Interviewer: A helical phenylalanine, surrounded by leucines, marks this site on the clostridial flagellar protein FlbD. The binder is a nanobody, and numbering runs sequentially along each chain.

The target is: MIELTKINGVKILLNSSLIETVEETPDTVITLTDGKKVICKESRHEVKNLVKLTRQDYFREILNLDTLQKASE

The starting binder is: EVQLVESGGGLVQPGGSLTLSCAASGFSFRLSVMAWYRQAPGKKRELVAGILNNGFAYYMDSVKGRFTISRDNAKNSVYLQMNSLRAEDTAVYYCAAISLIGDRLVAYWGQGTLVTVSS

Co-folded model of the target and the binder:
């Protein structure tokens, strides 16, 4: 699940495994696997990064201090 | 300007409780992983807990069941509820924000708040 802000300001939790496509023209439109669409304030890249951060192996890796020290330099 | 300001540290007896708070500004808090780390005197800094923007939390085994990390995205704040405190929990506690900006991992750190667990 990722938390997004719809363009009307409403917060939602979206099951990221249901995302089929993400397009930005210039509004960010998420097309779900059932054909439904969500329009959100997050950019296409922000949606991608939120989905990446929900991966459990990645989440645990980025909490590692050695990884953070290399990244923060 | 990114700021992370920890508060709530202090002196507490073993078995006691404290709540740490971290107020954040200057970055997209709701898009970030938030975490607490600690550093005891003479030891390396270590992870305590981390939390995703959706509220999913990860804990180190040594604190699991005693500490609870939480966040309030509307208030740009992250919290650490510490229960059943032990002398080994004595440390400076640091709030951290971890973001992906493009493909780059970026981390921000607070200045820390001291927690002393002493009889």
């Amino acid at each position: 699940m990722i938390e997004l802000t719809k363009i009307n300001g409403v917060k939602i939790l979206l099951n990221s495994s249901l995302i089929e496509t993400v397009e930005e023209t210039p509004d960010t439109v998420i097309t779900l696997t059932d054909g439904k669409k969500v329009i959100c304030k997050e950019s296409r890249h922000e949606v991608k990064n939120l989905v990446k951060l929900t991966r459990q192996d990645y989440f645990r890796e980025i909490l590692n201090l050695d990884t953070l020290q290399k990244a923060s330099e | 300007e990114v700021q992370l300001v920890e508060s709530g540290g202090g002196l507490v007896q073993p078995g006691g409780s404290l709540t740490l708070s971290c107020a954040a500004s200057g970055f997209s808090f709701r898009l970030s992983v938030m975490a607490w780390y600690r550093q005891a005197p003479g030891k390396k800094r270590e992870l305590v807990a981390g939390i995703l923007n959706n509220g999913f939390a990860y804990y180190m085994d040594s604190v699991k069941g005693r500490f609870t990390i939480s966040r309030d995205n509307a208030k740009n704040s992250v919290y650490l509820q510490m229960n059943s405190l032990r002398a080994e929990d004595t440390a400076v506690y640091y709030c951290a924000a971890i973001s992906l900006i493009g493909d780059r991992l970026v981390a921000y750190w607070g200045q820390g708040t001291l927690v002393t667990v002493s009889s």

How do they meet?

Designer: The structures and binding effects are all computed, not measured, and may be mistaken. That phenylalanine, target Phe59, lies against the binder's Val33 in CDR1 and Leu52, Phe56 and Tyr58 in CDR2. CDR3 covers target Ile62, while the framework meets target Leu63 and Leu65.

Interviewer: Would F56N with S99T compromise the binder's hold?

Designer: Unlikely; the predicted hold tightens, making this the best design so far, the base and benchmark for what follows. Binder Phe56 rests on target Gln56 and Phe59, whereas the smaller, polar asparagine only grazes Phe59. Position 99 in CDR3 has no stable contact either way. Binder Leu52 and Asn53 gain packing on target Thr54 and Glu3, perhaps offsetting contacts lost by binder Leu100. Neither mutation can take sole credit.

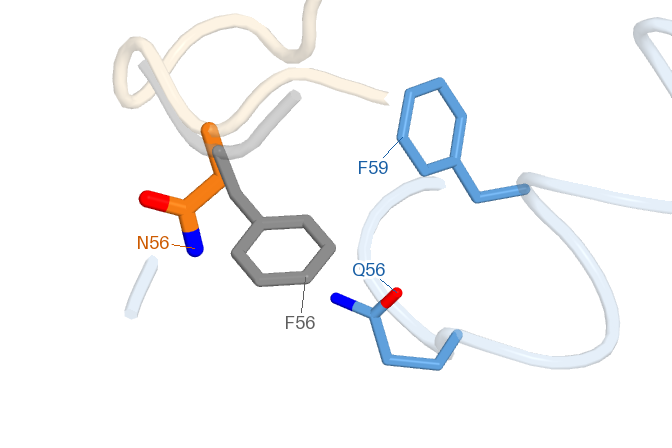
F56N beside target Gln56 and Phe59, with the old side chain gray, the new one orange and target residues blue. In every panel, a dashed line is a polar contact in that particular model; the description keeps to bonds found in a majority of the models.

Interviewer: Would N54I with L105W be a step backward?

Designer: Yes, predicted binding worsens greatly, and no reliable pose emerges. Binder Asn54 hydrogen-bonds to the backbone of target Met1, which an isoleucine side chain cannot do. In CDR3, Leu105 fits against target Ile62 and Ala71, where tryptophan may be too bulky.

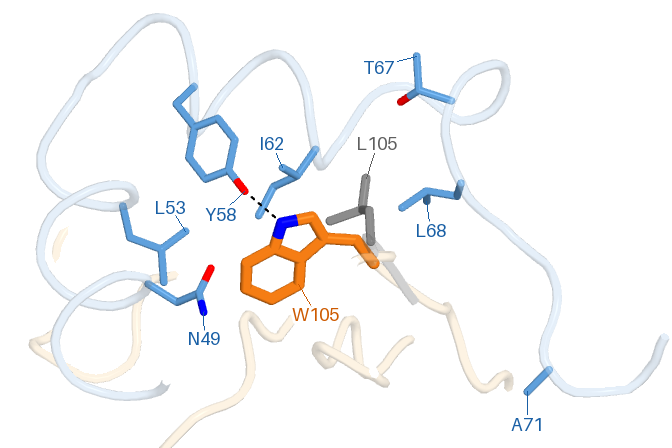
L105W among target residues including Ile62, Leu68 and Ala71.

Interviewer: What verdict would you give I98L?

Designer: Neutral; predicted binding is flat, so Ile98 stays. This CDR3 residue lies against target Ile62 and Leu68, and leucine keeps both while reaching Leu63. The hydrophobic patch seems to accept either shape.

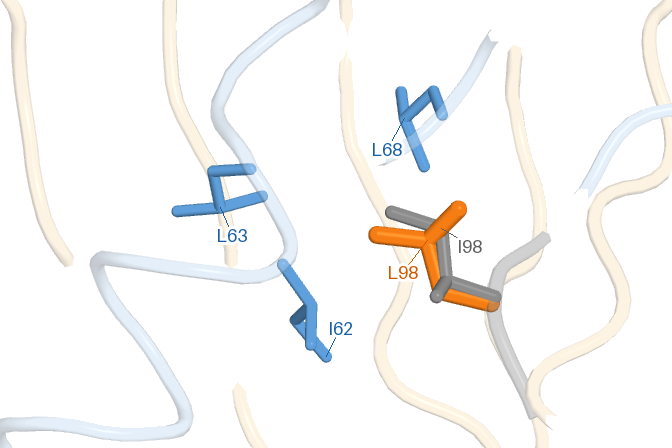
I98L against target Ile62, Leu63 and Leu68.

Interviewer: Does I98Y with A107L disrupt association?

Designer: Yes, severely, by the prediction, which cannot place this mutant with confidence. Binder Ile98 and Ala107 both touch target Leu68, so enlarging them together may overcrowd that spot.

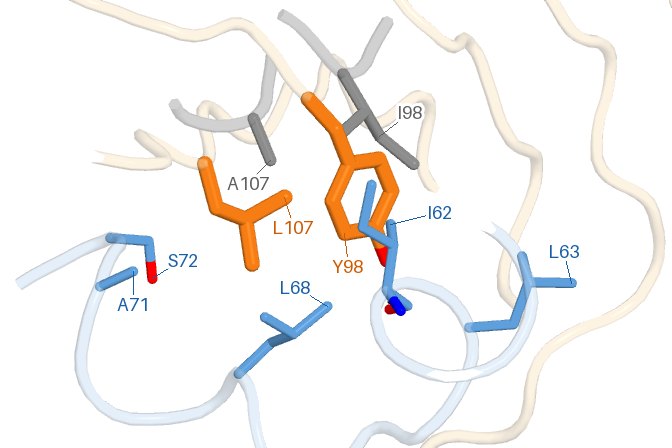
I98Y and A107L near target Ile62, Leu63 and Leu68.

Interviewer: Do G50L and L105I make a better or a worse binder?

Designer: A much worse one is predicted, with no dependable pose. Gly50 in CDR2 just brushes target Phe59 and Leu63, possibly leaving no room for a side chain. Changing the branching of binder Leu105, beside target Ile62 and Ala71, looks milder, though this pair cannot separate the effects.

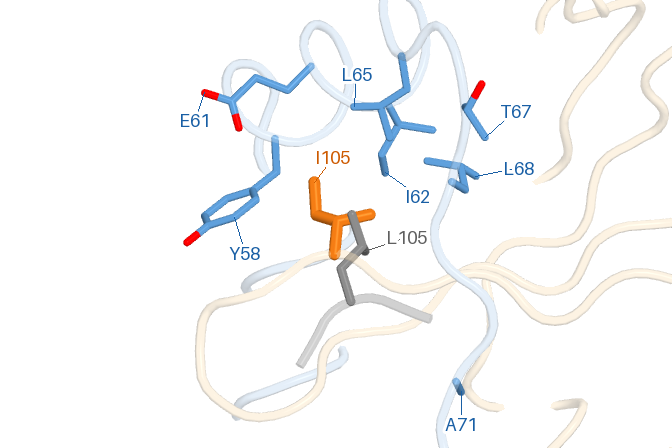
L105I near target Tyr58, Ile62 and Ala71.

Interviewer: Would N56G with Y58F loosen the hold?

Designer: Yes, probably by a lot, and the pose becomes uncertain. The binder's Tyr58 lies across target Phe59, Arg60 and Leu63; phenylalanine keeps the ring but drops the hydroxyl. Binder Asn56 hardly touches the target, so glycine there might act by making CDR2 more flexible.

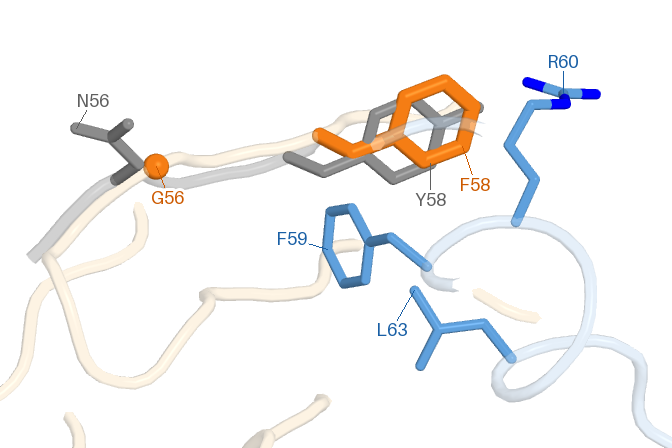
Y58F and N56G beside target Phe59, Arg60 and Leu63.

Interviewer: Would R30S with L105I set the binder back?

Designer: No, it is a predicted step forward, and both mutations are kept. Arg30 in CDR1 gives up a salt bridge with target Glu42, and serine merely skims target Leu50. Binder Ile105 still meets target Ile62 and Ala71, while binder Leu52 and Leu100 regain target Leu53 and Tyr58, respectively. Better hydrophobic packing may outweigh the lost charge pair. This also points to G50L as the trouble in the earlier pairing.

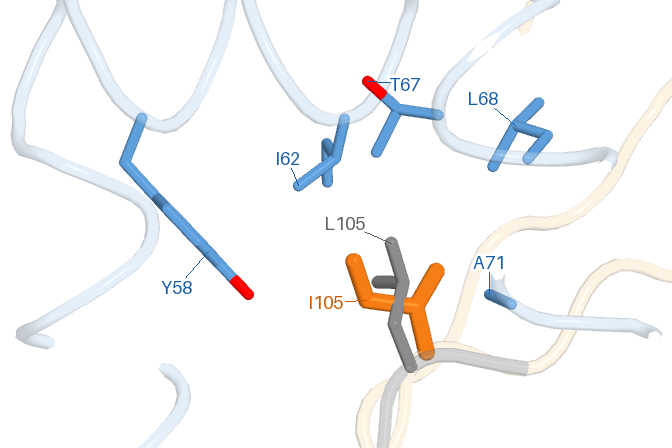
L105I with target Tyr58, Ile62, Leu68 and Ala71.

Interviewer: What is your verdict on L31Y with L100T?

Designer: Strongly unfavourable; computed binding falls, and no pose is trustworthy. Leu31 in CDR1 sits against target Glu46 and Leu50, and Leu100 in CDR3 against target Asn49, Leu53 and Tyr58. Tyrosine may crowd the first site, while the shorter, polar threonine may underfill the second.

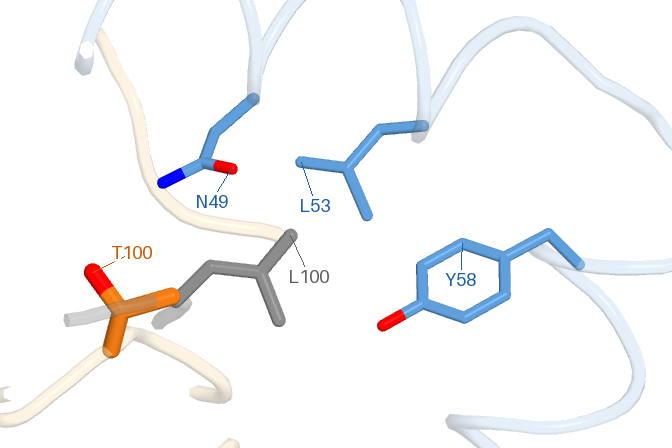
L100T laid onto the earlier design's pose, beside target Asn49, Leu53 and Tyr58.

Interviewer: Does L31H with I98M disrupt association?

Designer: Yes, heavy disruption is predicted, without a settled pose. Histidine brings a polar ring to target Leu50, and methionine replaces a branched side chain with a floppier one at target Ile62, Leu63 and Leu68. Either could be responsible.

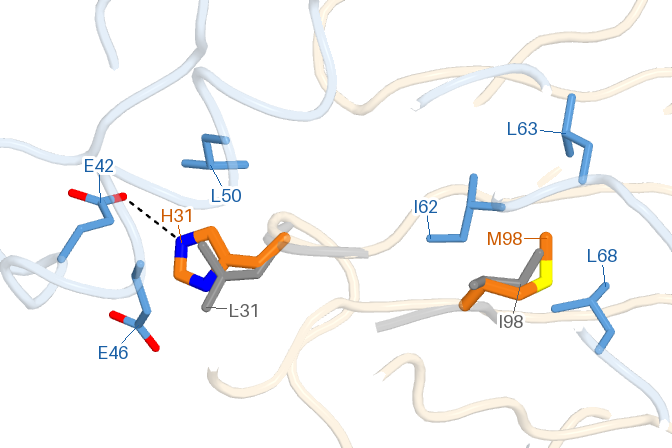
L31H and I98M with target Glu46, Leu50, Ile62 and Leu68.

Interviewer: Is the binder better or worse with L100F and G102N?

Designer: Worse, in the prediction. Binder Phe100 keeps leucine's partners, but Asn102 loses the backbone hydrogen bond that glycine makes to target Asn49, perhaps because the loop needs glycine's flexibility. Binder Asp103 gains hydrogen bonds to target His45 and Asn49, yet binder Asn53 loses its packing against target Glu3 and Leu50.

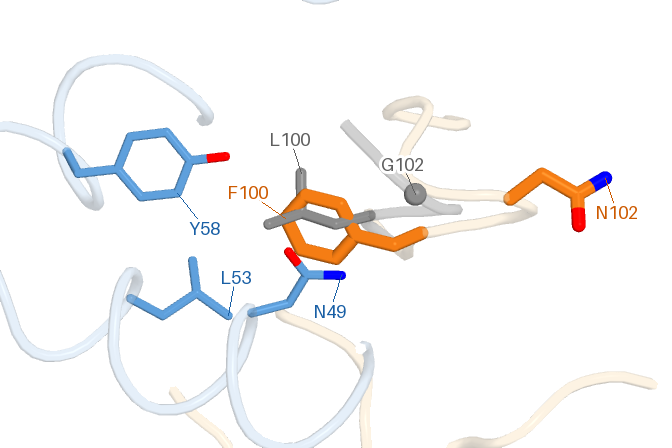
L100F and G102N beside target Asn49, Leu53 and Tyr58.

Interviewer: Would V33A compromise the hold?

Designer: Yes, the modelled hold weakens sharply. Binder Val33 nestles among target Leu53, Phe59 and Ile62, whereas alanine scarcely reaches Phe59. That probably leaves a hollow in the hydrophobic centre, and a regained backbone hydrogen bond from binder Leu100 to target Asn49 does not make up for it.

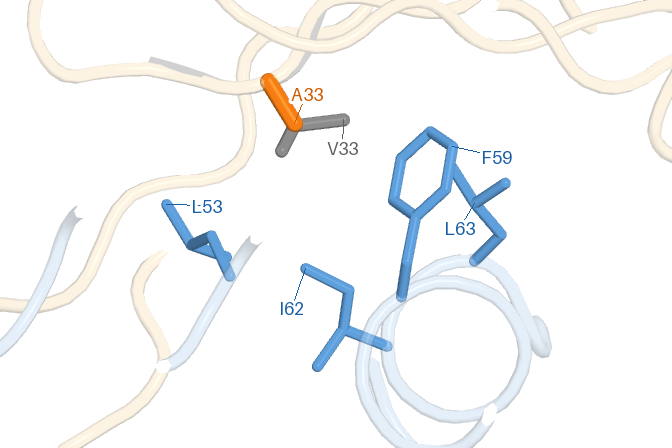
V33A facing target Leu53, Phe59, Ile62 and Leu63.

Interviewer: Would N54G be a step backward?

Designer: No, a predicted step forward, and this mutant becomes the best design so far. The hydrogen bond to target Met1 goes, and glycine lightly touches target Met1, Ile2, Glu3 and Leu13. Binder Leu52 picks up target Thr54, and framework Asn73 settles against target Glu3. Removing the side chain may let CDR2 seat more closely.

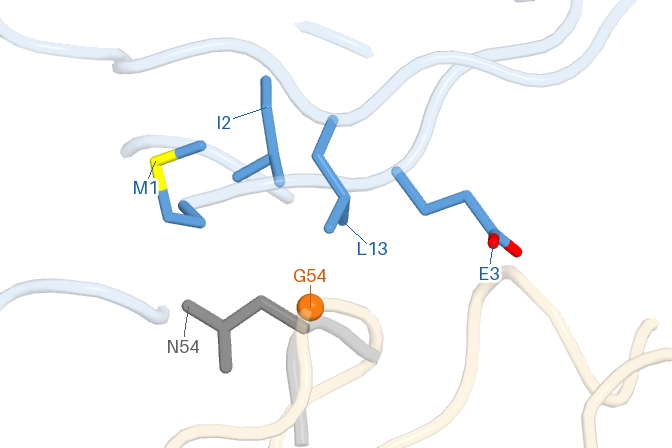
N54G near target Met1, Ile2, Glu3 and Leu13.

Interviewer: How would you judge L31R with Y58M?

Designer: Very unfavourable; expected binding drops, with no convincing pose. Arginine might pair with target Glu46, but is a poor substitute for leucine against target Leu50. Methionine removes the binder's aromatic ring from target Phe59, Arg60 and Leu63. Both losses could matter.

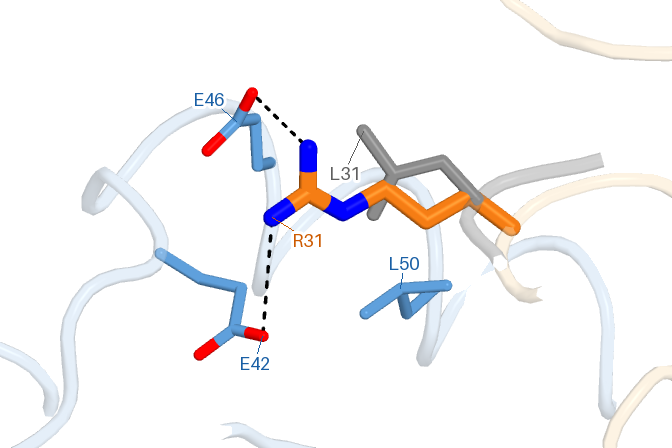
L31R beside target Glu42, Glu46 and Leu50.

Interviewer: Does L31F with I105L disturb association?

Designer: Yes, predicted association suffers greatly. Binder Phe31 keeps target Glu46 and Leu50 and adds Glu42, while binder Leu105 retains target Ile62 and Ala71. However, binder Leu52 loses target Leu53, and binder Leu100 loses target Tyr58. The pair may shift the binder enough to spoil packing elsewhere.

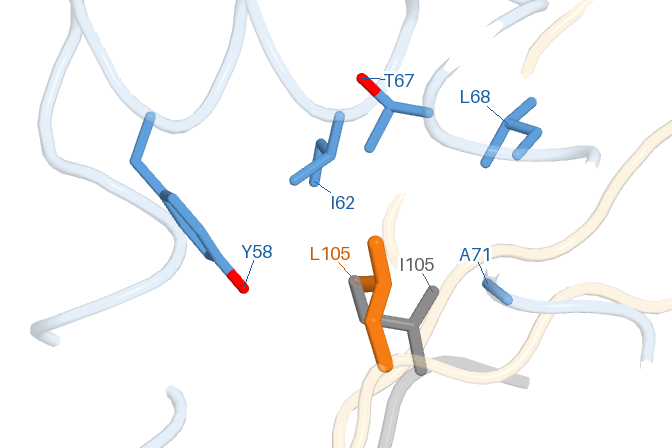
I105L near target Tyr58, Ile62 and Ala71.

Interviewer: Do N53H and I105L give a better or a worse binder?

Designer: A far worse one, as modelled, and its placement is unresolved. Asn53 in CDR2 hydrogen-bonds to the backbone of target Glu3 and leans on target Leu50. Histidine's ring may not fit that geometry, though the reversion beside target Ile62 and Ala71 could contribute.

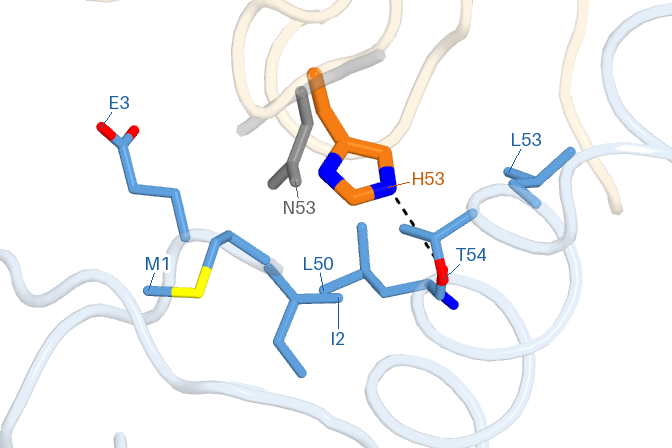
N53H among target residues including Ile2, Glu3 and Leu50.

Interviewer: Would G50I weaken the hold?

Designer: Yes, drastically in the prediction, leaving no credible pose. This mutation stands alone, so it supports the inference that binder Gly50, despite its faint contacts, leaves necessary room for target Phe59 and Leu63.

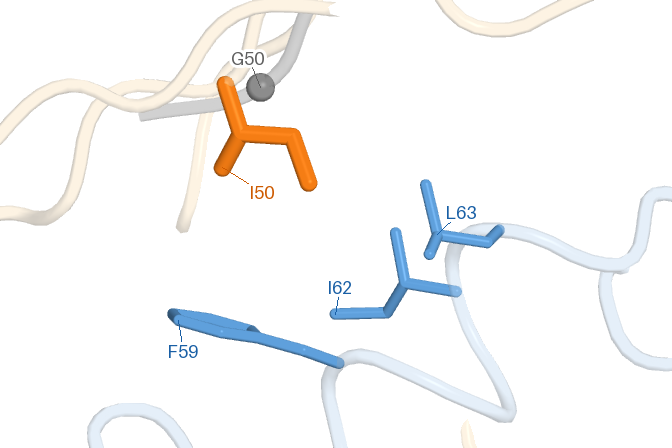
G50I facing target Phe59, Ile62 and Leu63.

Interviewer: Would N56L with D103L be a setback?

Designer: Yes, computed binding worsens a great deal. Binder Leu56 grazes target Phe59 just as asparagine does, and Leu103 in CDR3 loses aspartate's light touch on target His45 and Lys48. Losing negative charge near that lysine may matter, but the contacts do not explain so large a drop.

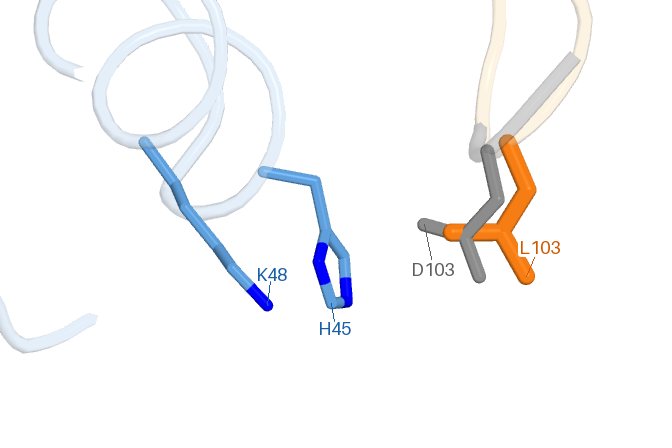
D103L near target His45 and Lys48.

Interviewer: What verdict does N53Q with I105L get?

Designer: Highly unfavourable; predicted binding goes down. Binder Gln53 keeps the bond to target Glu3 and adds target Ile2, and binder Leu105 keeps isoleucine's partners. Yet binder Leu52 and Leu100 lose target Thr54 and Tyr58. The longer amide, the altered branching or both may displace other packing.

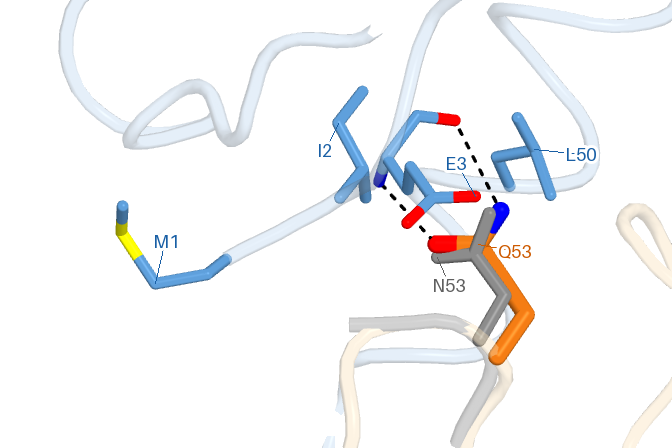
N53Q beside target Met1, Ile2, Glu3 and Leu50.

Interviewer: Which design is best overall?

Designer: The one carrying R30S, N54G, F56N, S99T and L105I. It is predicted to bind far better than the start, with moderate confidence in its interface.

Its sequence is: EVQLVESGGGLVQPGGSLTLSCAASGFSFSLSVMAWYRQAPGKKRELVAGILNGGNAYYMDSVKGRFTISRDNAKNSVYLQMNSLRAEDTAVYYCAAITLIGDRIVAYWGQGTLVTVSS

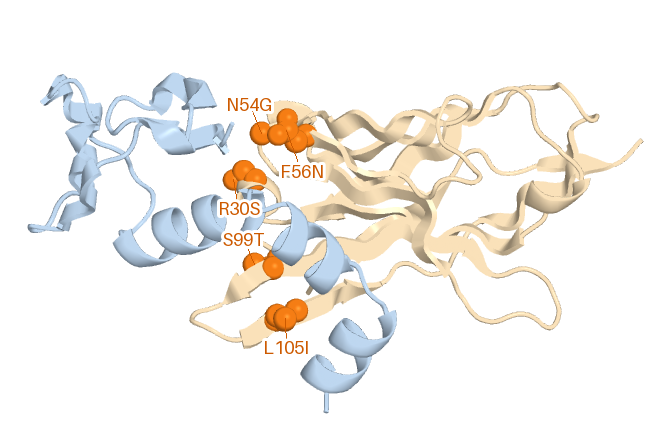
The final complex, with the target pale blue, the binder pale orange and side chains that differ from the start as orange spheres.

Interviewer: What does this target want from a binder?

Designer: The predictions favour closely fitted hydrophobic side chains along its helical surface. That means binder Val33 against target Leu53 and Phe59, binder Leu31, Leu52 and Leu100 around target Leu50 and Leu53, and binder Tyr58 across target Phe59 and Leu63. Target Ile62 suits isoleucine or leucine at binder position 98 and apparently isoleucine at 105, while framework Tyr37, Arg45, Leu47 and Trp109 cover target Leu63 and Leu65. Hydrogen bonds link binder Asn53 and Asn73 to target Glu3, and the backbone of binder Gly102 to target His45 and Asn49.

On the binder, the predictions also favour glycine at 50 and 54 and, less certainly, small polar residues at 30 and 56. They argue most directly against shrinking Val33 or adding bulk at 50. Larger replacements at 31 and 53 also fare poorly, though that evidence comes only from paired mutations.